User: The target is an antibiotic biosynthesis monooxygenase family protein from Actinomycetes.

Target sequence: MRRRVVDEEEMPVVVFVNKLILTGSPEELEAAYAEVAEFMLTQPGLVRFQFVRSLEHPEVYFNIAEWEDKESLDRSLADPEFHARVSRVFPLIKGDPHVTTVIQRGAPAQV

Starting antibody Fv, with heavy (HC) and light (LC) chains each numbered sequentially: VH: QVQLQQPGAELVKPGASVKLSCKASGYISEFDKIHWVKQRPGHGLEWIGEISPSSGITNYNEKIQKKATLTADKSSSTAFMQLSSLTSEDSAVYYCARENFFEYLDVWGAGTTVTVSS VL: DILLTQSPAILSVSPGERVSFSCRASQSIYRQLHWYQQRTNGSPRLLIKYASQLESGIPSRFSGSGSGTDFTLSINSVESEDIANYYCQQFLALPVTFGSGTKLEIK

Expert: Every structure and outcome here comes from computational prediction, with nothing measured in the lab.

User: What happens with LC Tyr30 to Phe and LC Gln32 to His, both in CDR-L1?

Expert: The pair is predicted to strengthen binding and becomes the baseline. LC Tyr30 lies against the target's Arg88, whereas Phe has no consistent contact. LC His32 keeps the hydrogen bond to the backbone of target Ser87, loses the one to its side chain, and reaches Pro91. HC Phe101 also gains target Leu77 and Phe82. That extra hydrophobic packing may help, but neither mutation can be credited alone.

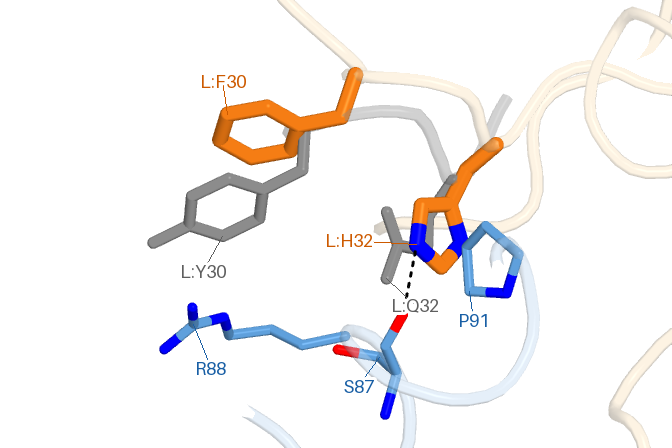
LC Tyr30 to Phe and LC Gln32 to His near target Ser87, Arg88 and Pro91, with old side chains gray, new ones orange and target residues blue. In every panel, a dashed line is a polar contact in that particular model; the text counts only contacts that most of the models share.

User: And LC Leu92 to Gly, in CDR-L3?

Expert: This mutant is expected to be a much stronger binder, and it is the new baseline. Leu makes no lasting contact, and Gly only grazes the target's His83, Ala84 and Ser87. Elsewhere, HC Phe31 gains target His98, and HC Ser55 and HC Ile57 reach Asp74, although LC His32 loses its hydrogen bond. Removing the side chain plausibly lets the antibody settle better against the helical surface.

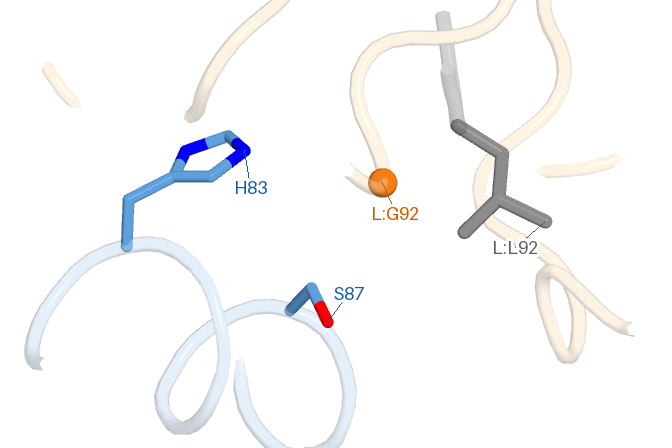
LC Leu92 to Gly, with target His83 and Ser87.

User: What about HC Phe31 to Trp in CDR-H1, with LC Tyr50 to Phe in CDR-L2?

Expert: Together they are computed to be unfavorable, so the baseline stays. HC Trp31 keeps Phe's contacts with target Phe16, Leu77, Pro97, His98 and Val99, and adds a hydrogen bond to the Pro97 backbone. LC Phe50, like Tyr, rests on target Phe90 and Pro91. HC Phe101 loses target Phe82, but the contacts offer no clear explanation.

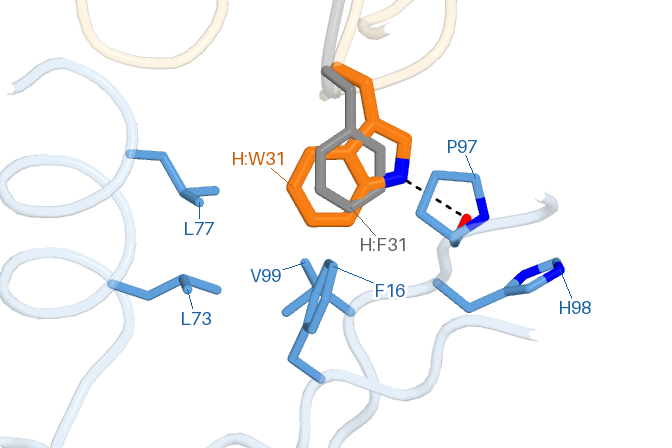
HC Phe31 to Trp among target Phe16, Leu77, Pro97, His98 and Val99.

User: How do HC Ile57 to Ser in CDR-H2 and HC Phe102 to Leu in CDR-H3 fare?

Expert: They are predicted to weaken binding greatly, and the complex can no longer be modelled reliably. In the baseline, HC Ile57 touches target Asp74 and Ala78, while HC Phe102 covers Phe90, Gly95 and Pro97. Both replacements are smaller, so lost nonpolar surface is a likely cause, though either could be responsible.

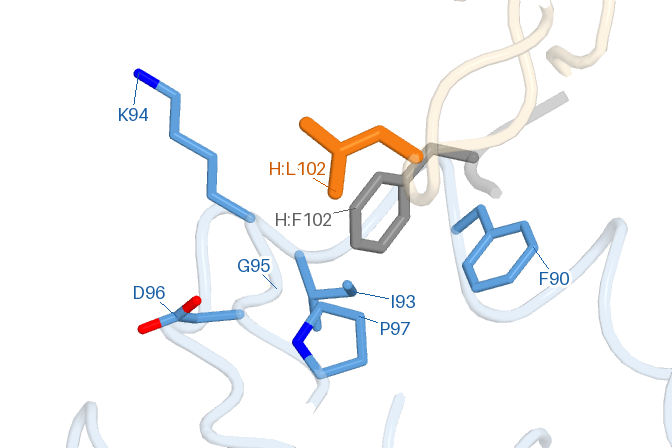
HC Phe102 to Leu, overlaid on the baseline pose, near target Phe90, Gly95 and Pro97.

User: Suppose we combine HC Phe31 to Val, HC Ser55 to Lys and LC Phe91 to Gly.

Expert: A far weaker binder is expected, with no trustworthy placement on the target. Val probably cannot fill the space HC Phe31 occupies between target Leu77 and the strand residues Phe16 and Pro97. Lys puts a long, charged chain beside target Asp74, and Gly removes a ring lying close to His83. Their effects cannot be separated.

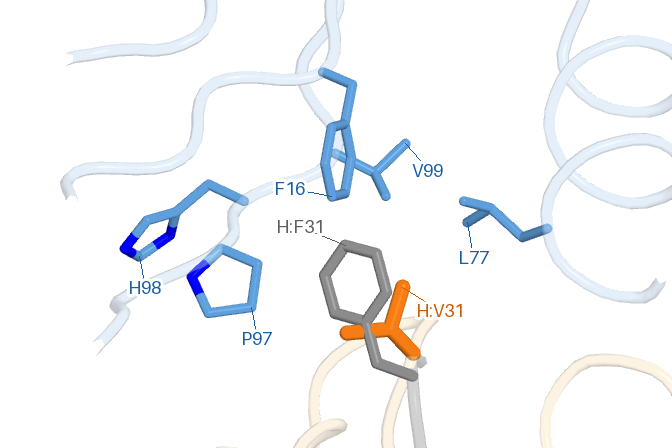
HC Phe31 to Val, with target Phe16, Leu77, Pro97 and Val99.

User: What does LC Tyr50 to Asp do alone?

Expert: It is predicted to weaken binding and is not kept. Tyr spans target Phe90 and Pro91, while Asp reaches only Pro91, and nearby LC Gln53 loses its hydrogen bond to that proline's backbone. A short, charged side chain seems a poor cover for this nonpolar patch, despite contacts gained elsewhere.

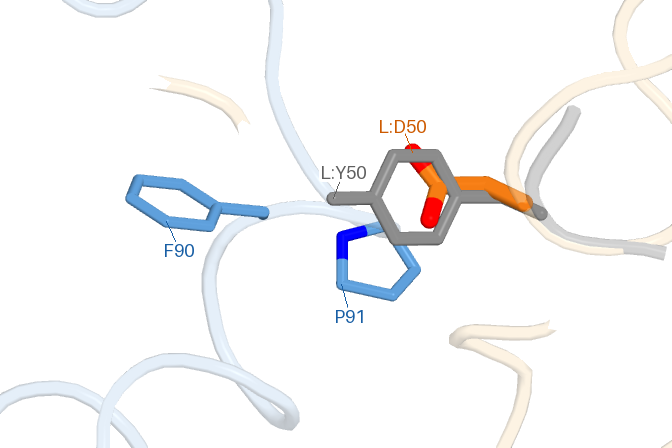
LC Tyr50 to Asp beside target Phe90 and Pro91.

User: How about HC Phe101 to Arg and HC Phe102 to Leu, plus LC Leu94 to Pro in CDR-L3?

Expert: The combination is computed to be highly unfavorable, and its position on the target is uncertain. HC Phe101 normally sits among target Phe16, Leu77, Phe82, Phe90 and Pro97, where burying a charge would probably be costly. Leu again removes the neighboring ring, and Pro may distort a loop that skims target His83. Any of these could contribute.

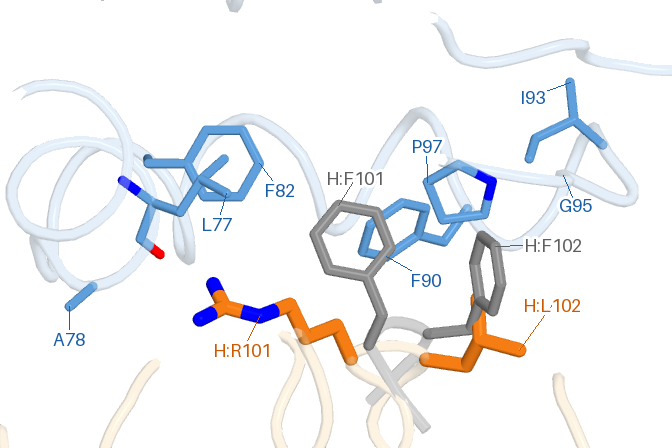
HC Phe101 to Arg and HC Phe102 to Leu, overlaid on the baseline pose, with target Leu77, Phe82, Phe90 and Pro97.

User: And HC Glu103 to Ile, in CDR-H3?

Expert: Binding is predicted to weaken sharply, so the baseline stands. Glu hydrogen-bonds to target His83 and lies against Phe90. Ile touches both without the bond, and HC Phe101 loses target Phe82. A wholly nonpolar, branched side chain may fit poorly beside the histidine, but these changes do not establish the cause.

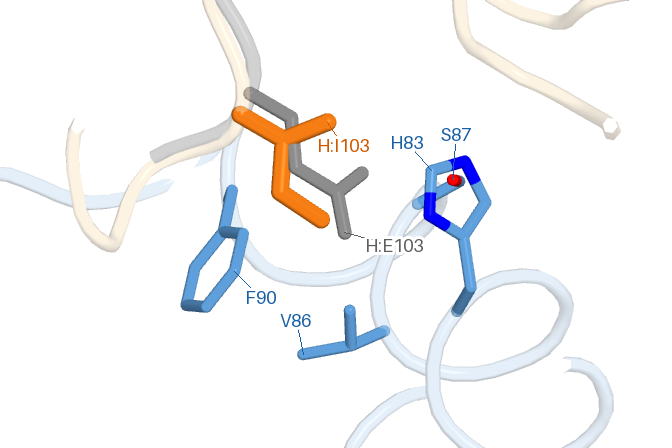
HC Glu103 to Ile, with target His83, Val86, Ser87 and Phe90.

User: What comes of LC Gly92 to Tyr?

Expert: This is expected to be a much weaker binder. Gly sits close to target His83, Ala84 and Ser87, but Tyr finds no stable partner. HC Phe31 also loses target Pro97 and His98, and HC Ser55 loses Asp74. Since both Leu and Tyr do worse than Gly, bulk here probably disturbs how the whole antibody sits.

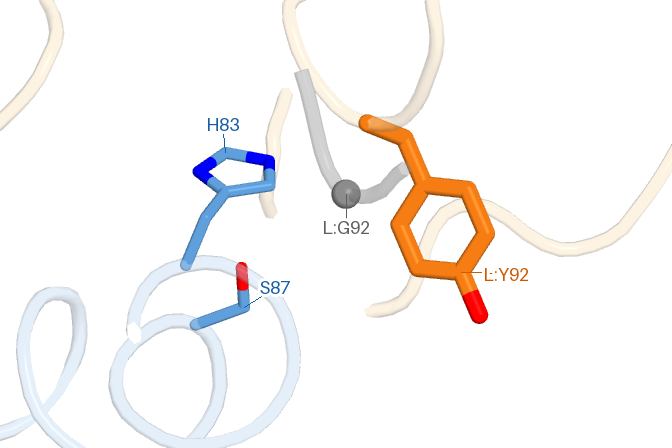
LC Gly92 to Tyr near target His83 and Ser87.

User: Consider HC Glu30 to Gly and HC Lys33 to Arg in CDR-H1, with LC Phe30 to Ile.

Expert: These are computed to be strongly unfavorable, leaving no dependable model of the complex. Gly cannot form HC Glu30's salt bridge with target Lys70. Arg enlarges a residue at the edge of target Leu77, and Ile replaces a ring that, in the current baseline, meets Arg88 and Pro91. Which change matters most is unresolved.

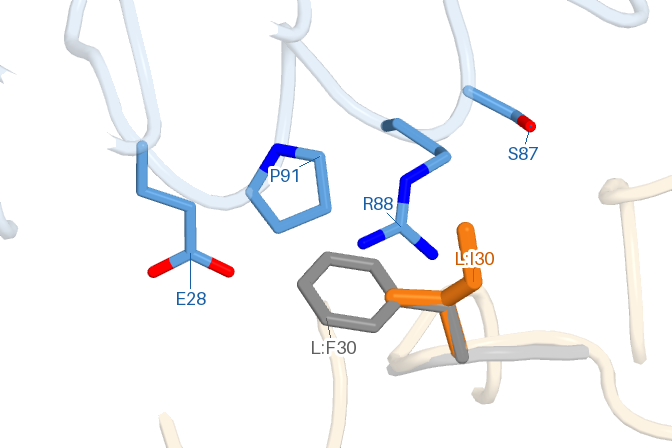
LC Phe30 to Ile, overlaid on the baseline pose, near target Arg88 and Pro91.

User: What about HC Glu103 to Trp, LC Phe91 to Ser and LC Ala93 to Tyr?

Expert: They are predicted to weaken binding severely, again without a credible bound arrangement. HC Glu103 bonds to target His83, LC Phe91 lies just beside that histidine, and LC Ala93 has no regular contact. Adding large rings while removing another may spoil the fit around His83.

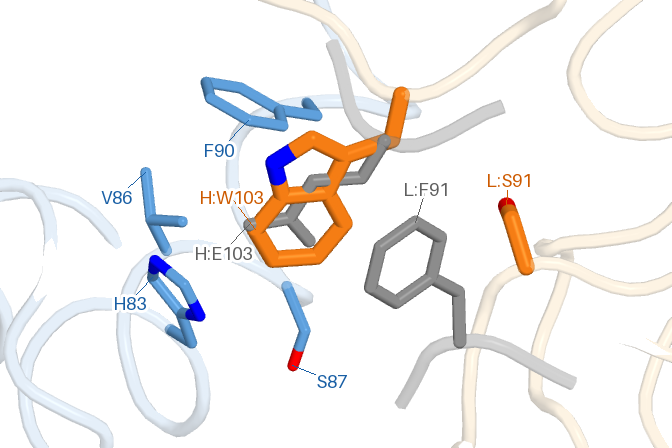
HC Glu103 to Trp and LC Phe91 to Ser, with target His83, Ser87 and Phe90.

User: How do HC Ser52 to Phe and HC Ser55 to Asn, both in CDR-H2, compare?

Expert: This mutant is expected to be a stronger binder and takes over as the baseline. HC Ser52 has no persistent contact, but Phe reaches target Ala78. HC Asn55 keeps Ser's contact with target Asp74 and adds a hydrogen bond to it, while LC Leu94 settles against His83. A ring over alanine and an amide beside aspartate both make chemical sense, though their shares of the gain are unknown.

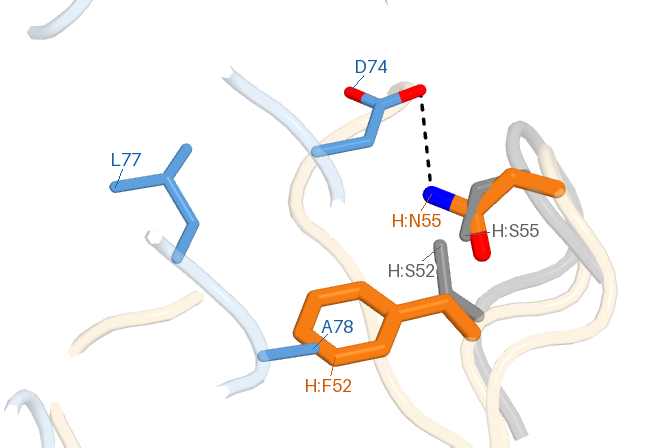
HC Ser52 to Phe and HC Ser55 to Asn by target Asp74, Leu77 and Ala78.

User: And HC Glu103 to Asn with LC Phe91 to Asn?

Expert: The pair is computed to be very unfavorable, and the binding geometry becomes unclear. In this baseline both residues touch and hydrogen-bond to target His83, LC Phe91 through its backbone. Shortening both side chains may leave the histidine poorly supported.

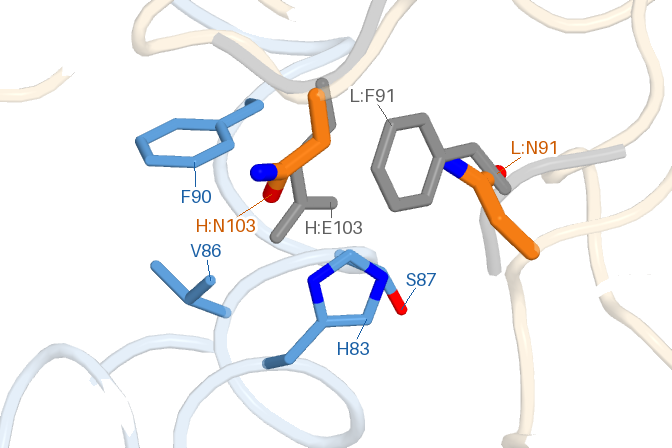
HC Glu103 to Asn and LC Phe91 to Asn around target His83, Ser87 and Phe90.

User: What does HC Glu103 to Thr do?

Expert: Predicted binding is about unchanged, and the baseline keeps Glu. Thr still touches target His83 and Phe90 but lacks the hydrogen bond, so neither that bond nor the negative charge appears essential. Thr's smaller size or polarity may explain why it fares better than Ile, although they are compared with different baselines.

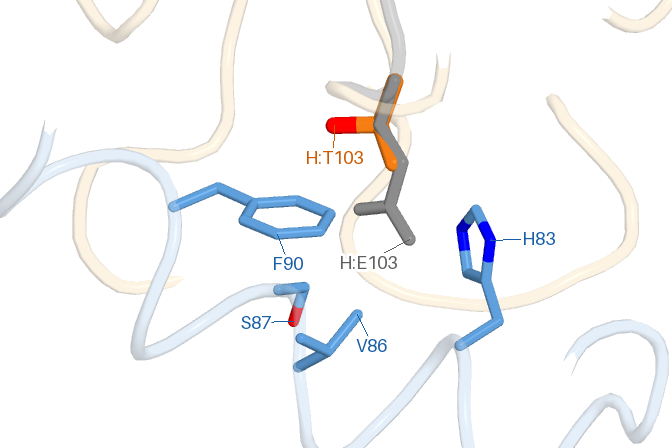
HC Glu103 to Thr beside target His83 and Phe90.

User: What happens with LC Arg31 to Val and LC His32 to Tyr?

Expert: A much weaker binder is expected. LC Val31 touches target Pro91 but gives up Arg's salt bridge with Glu28. LC Tyr32 meets target Ser87 as His does, while LC Phe30 loses Pro91, LC Leu94 loses His83 and HC Phe101 loses Leu77. The missing charge pair or the larger ring could be responsible.

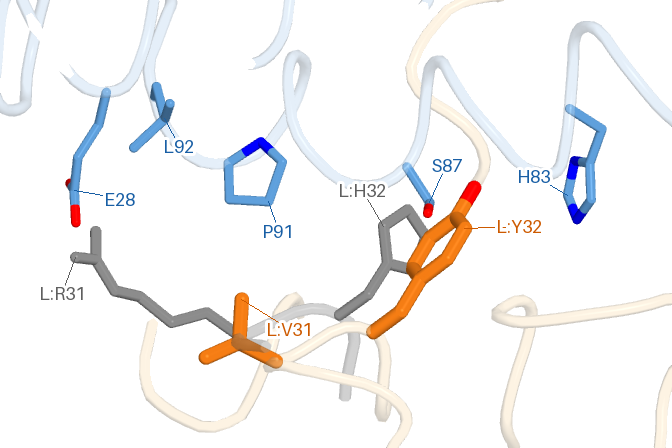
LC Arg31 to Val and LC His32 to Tyr, with target Glu28, Ser87 and Pro91.

User: How about HC Glu99 to Thr and HC Glu103 to Gln in CDR-H3, with LC His32 to Gln?

Expert: They are predicted to strengthen binding and are carried forward. HC Gln103 hydrogen-bonds to both the side chain and backbone of target His83, and touches Ser87 as well as Phe90. LC Gln32 restores the bond to the Ser87 backbone. HC residue 99 has no consistent target contact either way. Amides can both donate and accept hydrogen bonds, which may suit this helix and outweigh HC Glu30's new proximity to the like-charged target Asp74. No mutation is isolated, however.

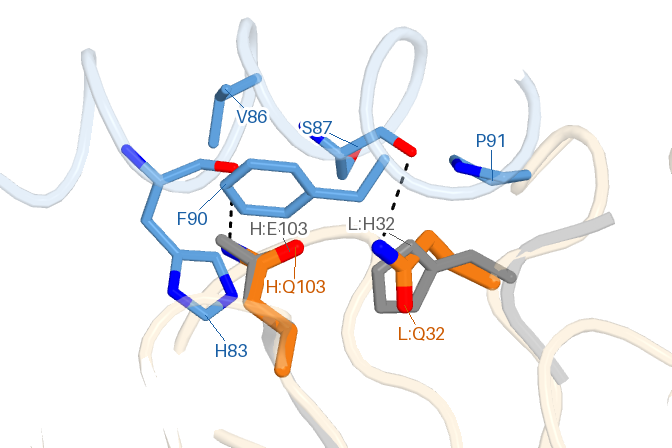
HC Glu103 to Gln and LC His32 to Gln, with target His83, Ser87 and Phe90.

User: Which design is best overall?

Expert: That last mutant, which is expected to bind far more strongly than the start. It carries HC Phe52, Asn55, Thr99 and Gln103, and LC Phe30 and Gly92, with LC residue 32 back to its original Gln.

Final sequence: VH: QVQLQQPGAELVKPGASVKLSCKASGYISEFDKIHWVKQRPGHGLEWIGEIFPSNGITNYNEKIQKKATLTADKSSSTAFMQLSSLTSEDSAVYYCARTNFFQYLDVWGAGTTVTVSS VL: DILLTQSPAILSVSPGERVSFSCRASQSIFRQLHWYQQRTNGSPRLLIKYASQLESGIPSRFSGSGSGTDFTLSINSVESEDIANYYCQQFGALPVTFGSGTKLEIK

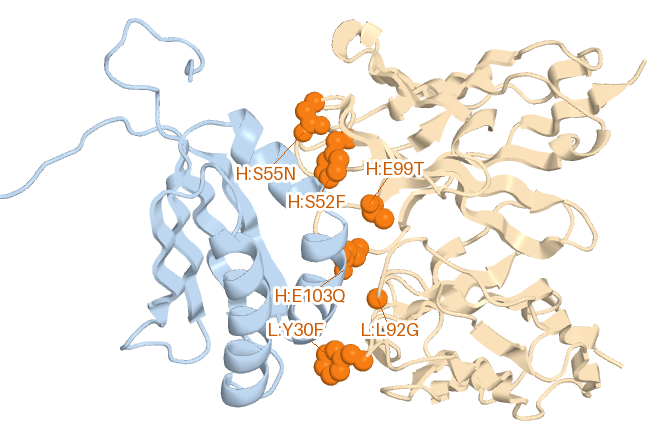
The whole final complex, with the target pale blue, the binder pale orange and side chains that differ from the start as orange spheres.

User: What does this target want from a binder?

Expert: The predictions favor phenylalanines at HC 31, 101 and 102 over the target's hydrophobic surface of Phe16, Leu77, Phe82, Phe90 and Pro97, with LC Tyr50 covering Phe90 and Pro91. Along target His83 and Ser87, they favor Gly at LC 92, the clearest single gain, alongside LC Phe91 and glutamines at HC 103 and LC 32. Near target Asp74 and Ala78, they favor HC Phe52 and Asn55 together, beside HC Ile57.

They disfavor bulk at LC 92, Asp at LC 50 and Ile at HC 103. Shrinking or charging the central aromatics, or removing HC Glu30 or LC Arg31, also looks risky, though that evidence comes only from combined mutations.